Fitting a nanobody to a Caldivirga transcription elongation factor

How does a binder hold a surface that is greasy in one place, charged in another and bare backbone in a third? This site on a transcription elongation factor from Caldivirga combines hydrophobic strands, an acidic, glycine-rich turn and a neighbouring helix. Nonpolar groups favor being covered, while polar groups need new partners to replace the water they lose. Every structure and outcome here comes from computation, and none from measurement.

The target sequence is: MATLRYRCPYCGTRLTMISGGDELMVGCSKCGIYVIVNIDDALREVDSNVSSESVEKALARVMYKKYLMYSVKAMAVRESAKSINNSPQGR

The starting nanobody, numbered straight along its chain rather than by an antibody scheme, is: QLQLVESGGGLVQAGGSLRLSCTASGSSYLMGWFRQGPGKEREFVAYIKVSSGSTYYADSVKGRFTISRDNAKNTLYLQMNSLKSEDTAVYYCAAAETRLVSTMVWGKGTRVTVSS

Predicted starting complex, target first:
């Protein structure tokens, strides 16, 4: 597990990356949003963009882009659920 | 709505063993264990892919901890052996409901204290 230099756009907490087996996960531990990506797919994007000497940094950037791309829908659903659960009739 | 309930935490001496359980109310793509030690960020411990049974461990627990799942009971286990003081944490059951984008579902956690 590594703490990335990139921050969650929703809460400002630094994102974390978890590697294991054939899956990579990038997420915000505060928001609870995690994006899961096959490691071979992520590495393929790295190879097309940078030299091998900076693989770790390039991988972090690829995973950050995946987080931005796929977290938008998950956050929108979460915010709608919060509004419903926090309504006066829900108390 | 997927719910996760952990149990099995407690006080144990270094070198001891403990088994954590987590019962899930429904299906998921991946289940796992995370932990948060005093003053630390939540860190990954282990996960299992539900359909394949493939398991993966953090380096710090590899060889000492075993994750497993009873599919019929929707129950996730973490067998913790050769416990160290560094393993002291609140242990959280976690689940990812889908592969690509998932709001991680968390249990409330179970406390494990390893005394020397």
């Amino acid at each position: 597990m590594a703490t990335l230099r990139y921050r969650c756009p929703y809460c400002g907490t630094r994102l974390t990356m978890i590697s294991g087996g054939d899956e990579l996960m990038v997420g915000c531990s505060k928001c609870g949003i995690y994006v899961i990506v096959n490691i071979d797919d992520a590495l393929r994007e790295v190879d097309s963009n940078v030299s091998s000497e900076s693989v770790e940094k390039a991988l972090a950037r690829v995973m950050y882009k995946k987080y931005l791309m796929y977290s938008v829908k998950a956050m929108a659903v979460r915010e709608s659920a919060k509004s419903i659960n926090n309504s006066p009739q829900g108390r | 709505q997927l719910q996760l309930v952990e149990s099995g935490g407690g006080l144990v001496q270094a070198g001891g063993s403990l088994r954590l359980s987590c019962t899930a109310s429904g299906s998921s793509y991946l289940m796992g264990w995370f932990r948060q030690g005093p003053g630390k960020e939540r860190e990954f411990v282990a996960y299992i892919k539900v359909s394949s049974g493939s398991t993966y461990y953090a380096d710090s627990v590899k060889g000492r901890f075993t994750i497993s799942r009873d599919n019929a009971k929707n129950t996730l286990y973490l067998q913790m052996n050769s416990l160290k003081s560094e393993d002291t944490a609140v242990y959280y059951c976690a689940a990812a409901e889908t592969r690509l984008v998932s709001t991680m579902v968390w249990g409330k956690g179970t406390r494990v204290t390893v005394s020397s």

At the outset, binder residues Leu100, Ser102 and Met104 form backbone hydrogen bonds with target Ile36, Tyr34 and Gly32, respectively. Binder Tyr47 and Tyr56 lie against the turn at target Gly20, while binder Tyr29, Lys49 and Arg99 converge on target Glu23. Each variant is made from the best design so far, called the template.

What happens when Tyr29Lys and Val101Pro are made together? The variant ranks far higher and becomes the template. Binder Tyr29 gives up a hydrogen bond to target Glu23 and contact with Ile36, and the lysine only grazes Glu23. Where the valine touches target Tyr70 and Ala74, the proline touches Val37 and Tyr70. The whole binder shifts, losing the original backbone bonds of its Ser102 and Met104, while its Glu41 gains a hydrogen bond to target Ser29. Proline may stiffen the loop in a useful shape, but this pair cannot assign the credit.

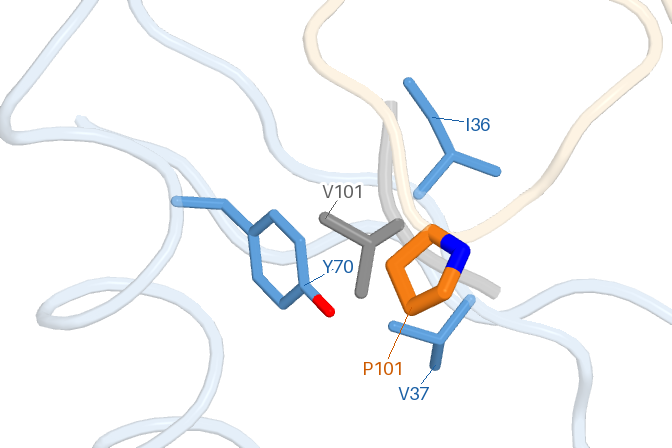
Val101Pro, with the old binder laid onto the new pose, shows the old side chain in gray, the new in orange and target Ile36, Val37 and Tyr70 in blue. Only one of the repeated predictions is pictured each time, with dashes for its possible hydrogen bonds; the text goes by what most predictions agree on, which may be fewer bonds.

How does a smaller ring fare, as in Tyr47His? It is predicted to diminish binding sharply. Histidine still rests against target Met25 but lacks the tyrosine's hydrogen bond to the target's Gly20 backbone, probably because it cannot reach as far. Binder Leu30 also loses touch with target Glu23.

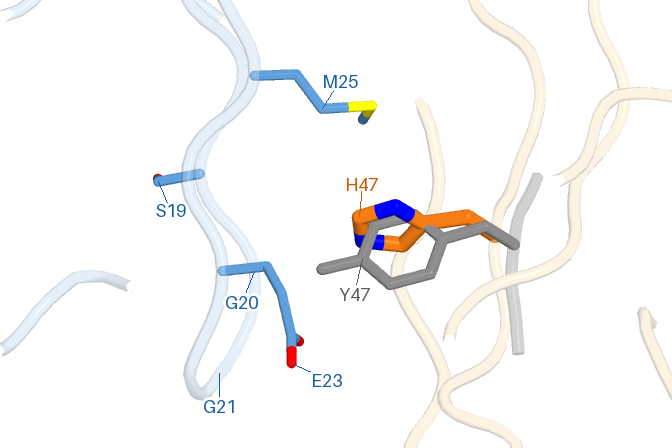
Tyr47His is shown beside target Gly20, Glu23 and Met25.

What does Pro101Met do to the loop? This variant ranks far lower. The proline's fit against target Val37 and Tyr70 gives way to a complex that cannot be modelled reliably, so there are no new contacts to read. Lost backbone rigidity is one possible cause.

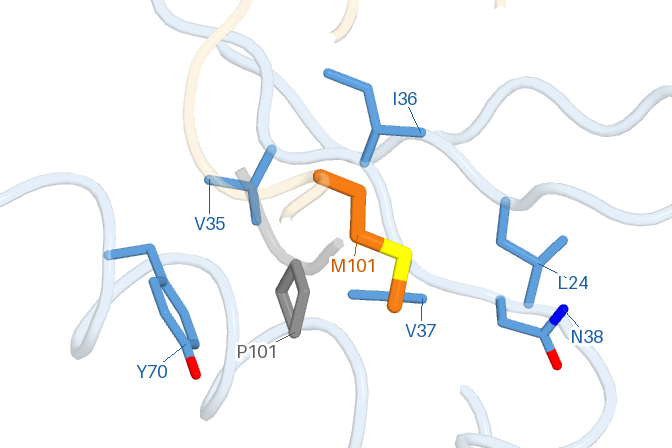
Pro101Met is laid onto the earlier design's pose, near target Ile36, Val37 and Tyr70.

And if Leu100Asn comes with Pro101Ile? The pair is predicted to destabilize the complex greatly. Leucine covers target Ile36 and Val37, whereas the polar asparagine only skims that stretch. Isoleucine keeps target Tyr70 but exchanges Val37 for Lys66. Both swaps thus withdraw from the hydrophobic strand, and either could be responsible.

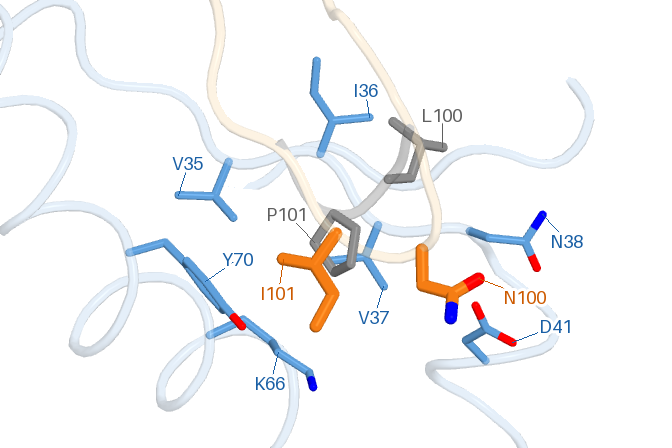
Leu100Asn and Pro101Ile appear with target Ile36, Val37, Lys66 and Tyr70.

Does trading one hydrophobic side chain for another, Met104Leu, matter? It is predicted to boost binding, and this variant becomes the template. Leucine keeps the backbone bond to target Tyr34 and the contacts with Tyr34 and Ile36, dropping the one with Met25. Contacts alone do not explain the gain; perhaps the less flexible leucine gives up less freedom on settling against the strand.

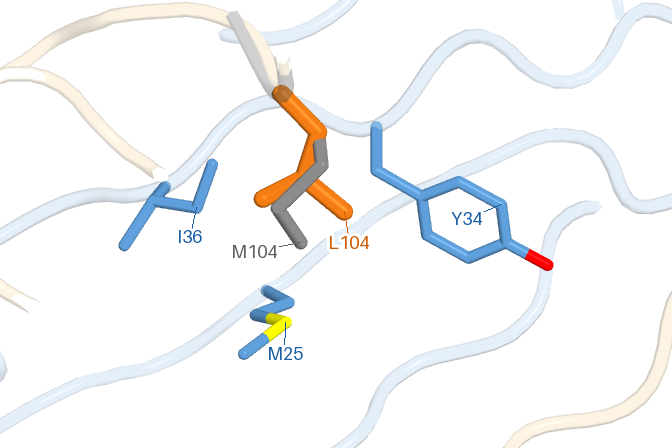
Met104Leu is drawn among target Met25, Tyr34 and Ile36.

Suppose two positions trade residue types, with Leu30Tyr and Tyr47Leu: what follows? The variant ranks far lower. Binder Tyr30 gains a hydrogen bond to target Glu23 and moves from Met25 to Ile36, but binder Leu47 loses the bond to target Gly20 and hardly reaches Met25. The salt bridge from binder Lys49 to target Glu23 also goes, so one new bond seems poor payment for these losses.

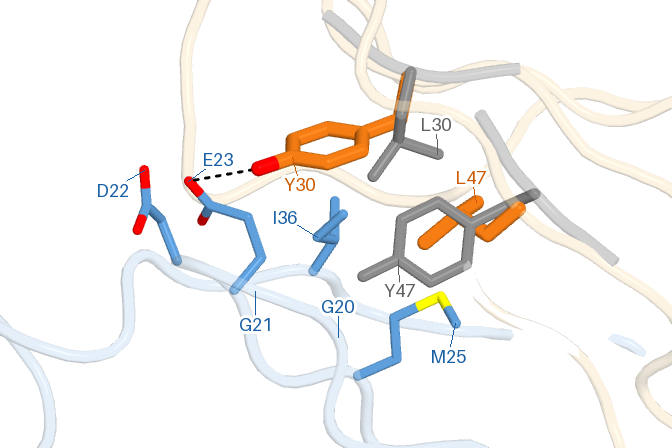
Leu30Tyr and Tyr47Leu are shown with target Gly20, Glu23, Met25 and Ile36.

What if a hydroxyl becomes a methyl group, in Thr103Val? Predicted binding is about the same, and the template stays. Valine retains the threonine's contact with target Tyr70 but not Ala74, and binder Tyr56 loses a hydrogen bond to the target's Gly21 backbone. A similar shape appears to be enough here.

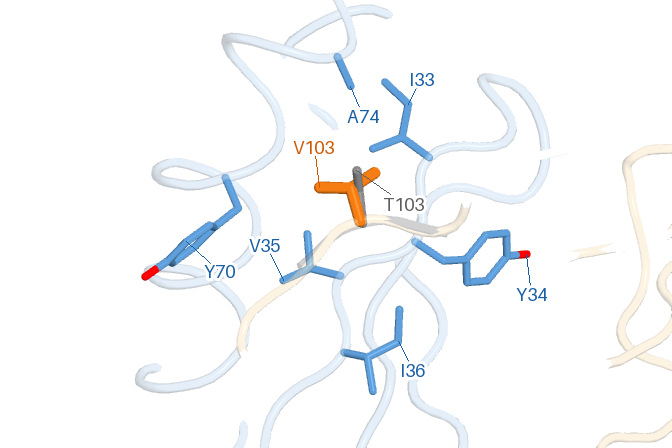
Thr103Val appears near target Tyr34, Tyr70 and Ala74.

What comes of changing both tyrosines at the turn, with Tyr47Phe and Tyr56Gln? Together they are predicted to diminish binding. Phenylalanine keeps target Met25 and adds Ile18, but has no hydroxyl to offer Gly20. Glutamine merely brushes target Ser19, abandoning the tyrosine's hold on Gly20 and Gly21. Added hydrophobic contact apparently fails to make up for releasing the turn.

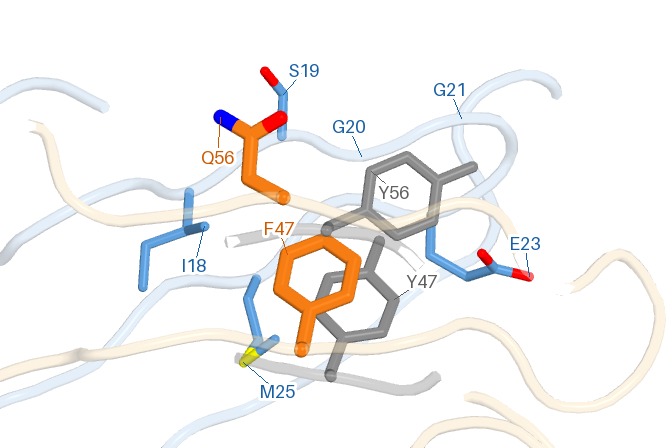
Tyr47Phe and Tyr56Gln are drawn with target Ile18, Ser19, Gly20, Gly21 and Met25.

How does the site respond to shortening two leucines, through Leu30Thr and Leu100Val? The variant ranks far below the template. Threonine hydrogen-bonds to target Glu23 and touches Ile36 but leaves Met25, and valine loses the leucine's close fit over Ile36 and Val37. Binder Lys29 gains a salt bridge to target Glu23, yet the lost nonpolar packing seems to count for more.

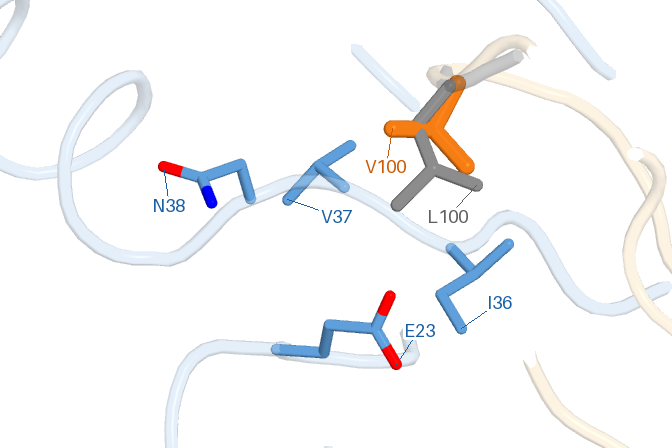
Leu100Val is shown beside target Ile36, Val37 and Asn38.

Where do Tyr56Thr and Pro101Leu lead? They are predicted to destabilize the complex severely. Threonine keeps target Gly20 but lets go of Gly21. Leucine preserves the proline's partners, target Val37 and Tyr70, and even adds a backbone bond to Ile36, although binder Leu100 slips off that same residue. Keeping a position's own contacts does not guarantee that its neighbours keep theirs.

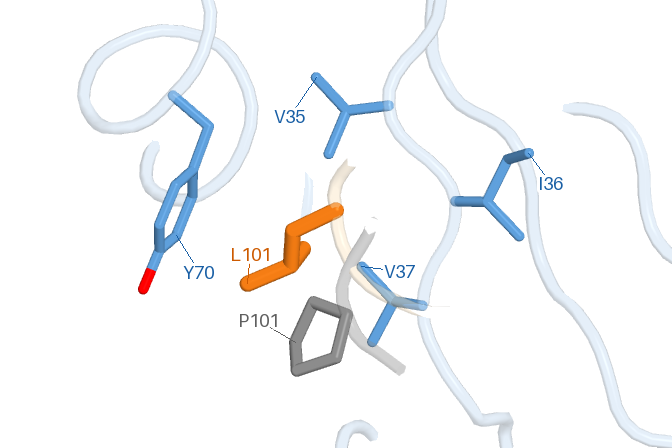
Pro101Leu appears with target Ile36, Val37 and Tyr70.

What should we expect from Leu30Gln with Tyr56His? Predicted binding diminishes steeply. Histidine maintains contact with target Gly20 and the hydrogen bond to Gly21, while glutamine bonds to Glu23 but gives up the leucine's contact with Met25. Binder Tyr47 likewise gains target Glu23 and loses Met25. Uncovering that methionine is a plausible cost, though the swaps are not separated.

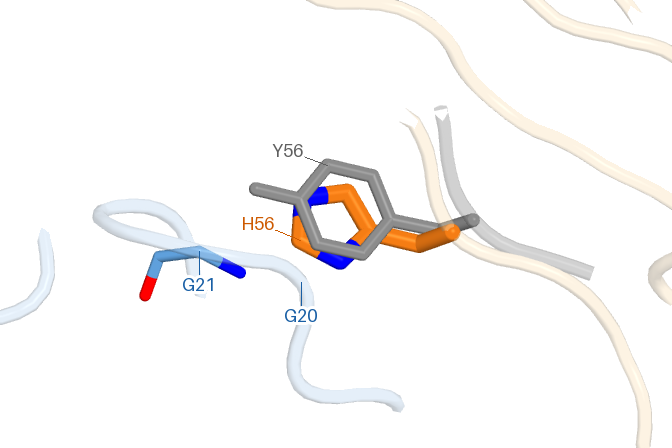
Tyr56His is drawn next to target Gly20 and Gly21.

How does an aromatic ring sit on the strand, in Leu104Tyr? This variant ranks much lower. Tyrosine keeps the leucine's contacts with target Tyr34 and Ile36 and adds Met25. Meanwhile binder Leu30 moves from target Met25 to Ile36, and binder Ala96 loses its contact with that isoleucine. The bulky ring probably disturbs the way its neighbours share the patch.

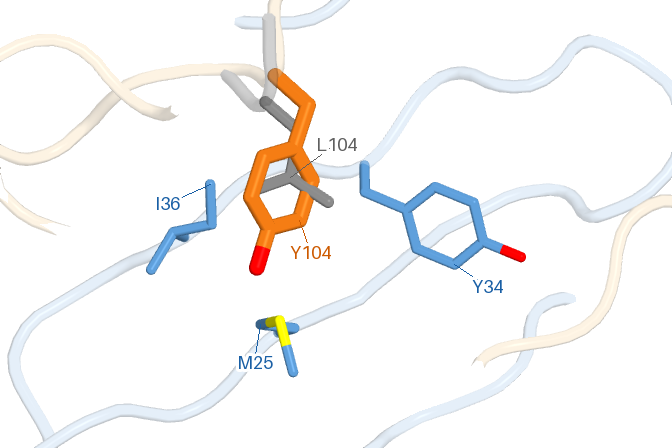
Leu104Tyr is shown among target Met25, Tyr34 and Ile36.

And an aromatic ring earlier in the loop, Pro101Phe? It is predicted to destabilize the complex markedly. Unlike the proline on target Val37 and Tyr70, phenylalanine finds no consistent partner. Binder Ala96 and Leu100 both come away from target Ile36, suggesting that the disturbance spreads along the loop.

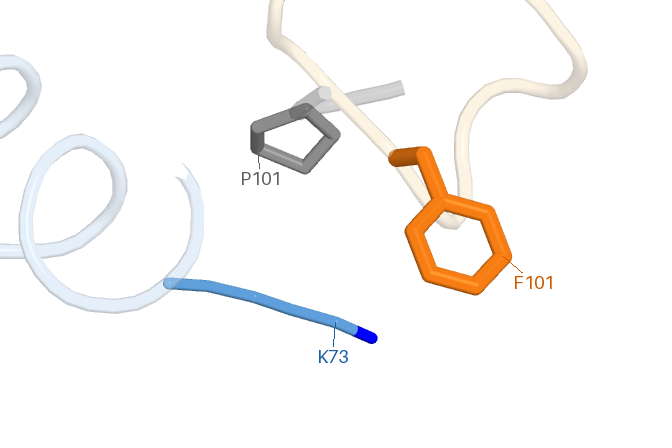
Pro101Phe appears with target Lys73, the old binder laid onto the new pose.

What results from removing one side chain and enlarging another, with Pro101Gly and Leu104Phe? The ranking falls a long way. No dependable placement emerges, so we cannot say what replaces the old contacts with target Tyr34, Ile36, Val37 and Tyr70. Glycine may loosen the loop and phenylalanine may crowd it, but both remain conjecture.

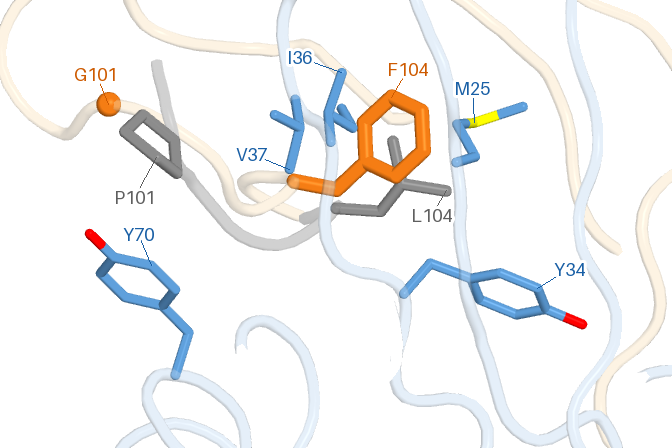
Pro101Gly and Leu104Phe are drawn with target Tyr34, Ile36, Val37 and Tyr70.

What does Tyr56Thr do by itself? It ranks about level with the template, which is retained. Threonine only grazes target Ser19 and Gly20, so the tyrosine's packing and its hydrogen bond to Gly21 appear dispensable. That points to Pro101Leu as the likelier cause of the large drop when those two swaps come together.

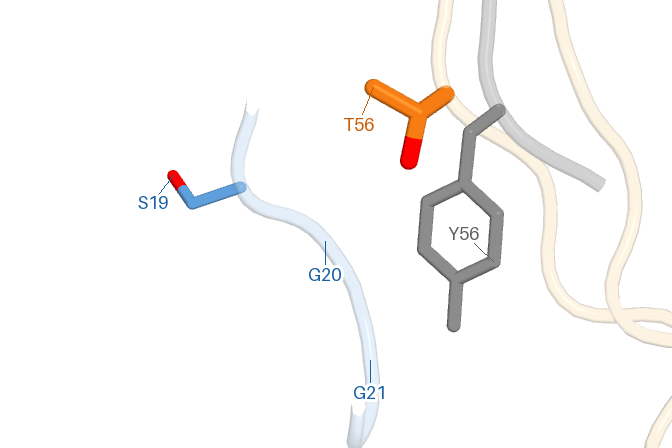
Tyr56Thr is shown by target Ser19, Gly20 and Gly21.

What if Lys49Ile accompanies Pro101Val, which restores the starting valine? The pair is predicted to diminish binding greatly. Isoleucine still touches target Glu23 but, being uncharged, forfeits the salt bridges to Asp22 and Glu23. Valine holds target Tyr70 without Val37, and binder Ala96 and Leu100 leave target Ile36. A salt bridge gained between binder Arg99 and target Glu23 evidently does not compensate, and the blame cannot be divided.

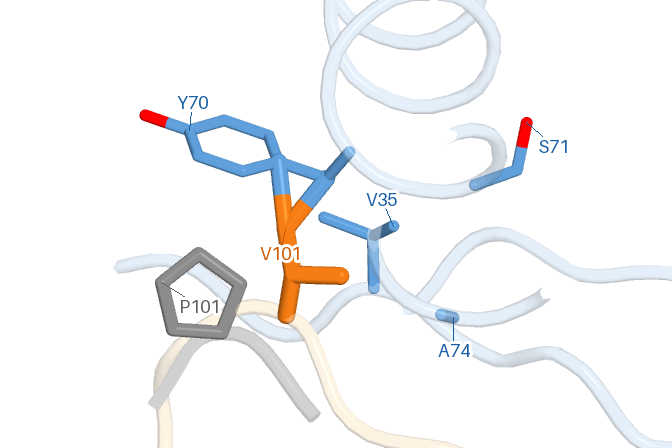
Pro101Val appears near target Tyr70 and Ala74, with the old binder laid onto the new pose.

How does a negative charge fare, in Tyr47Glu? The variant ranks lower. Glutamate loses the hydrogen bond to target Gly20 and scarcely meets Met25. A carboxylate is a poor substitute for a ring against methionine, and the nearby acidic residues of the target may also repel it.

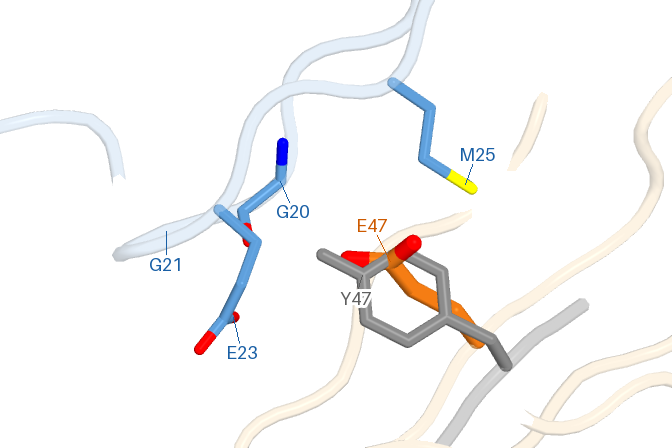
Tyr47Glu is drawn with target Gly20, Gly21, Glu23 and Met25.

The best design overall carries Tyr29Lys, Val101Pro and Met104Leu. It ranks far higher than the start, though its interface is predicted with only moderate confidence.

Its sequence is: QLQLVESGGGLVQAGGSLRLSCTASGSSKLMGWFRQGPGKEREFVAYIKVSSGSTYYADSVKGRFTISRDNAKNTLYLQMNSLKSEDTAVYYCAAAETRLPSTLVWGKGTRVTVSS

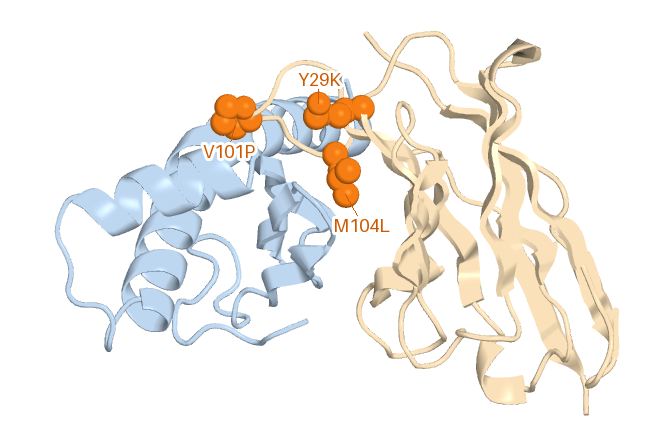
The whole final complex shows the target in pale blue and the binder in pale orange, with side chains that differ from the start as orange spheres.

So what does this target want from a binder? The predictions favor a loop that pairs with its strand, backbone to backbone, joining binder Ser102 to target Ile36 and binder Leu104 to target Tyr34. They favor proline at binder position 101, against target Val37 and Tyr70, since every variant that replaces it ranks far lower. At binder position 104, leucine is preferred to methionine and strongly preferred to tyrosine. Leucine also appears to suit binder positions 30 and 100, covering target Met25, Ile36 and Val37, although that evidence comes only from paired swaps.

At the turn, the predictions favor binder Tyr47, whose ring meets target Met25 while its hydroxyl reaches the Gly20 backbone. A positive charge at binder position 49 plausibly suits target Asp22 and Glu23, while the separate worth of binder Lys29 is unknown. Binder positions 56 and 103 are more forgiving, accepting threonine and valine, respectively. The changes to avoid, on these predictions, are removing the proline, replacing Tyr47, crowding the strand with a large ring, and buying polar contacts to target Glu23 at the price of hydrophobic packing.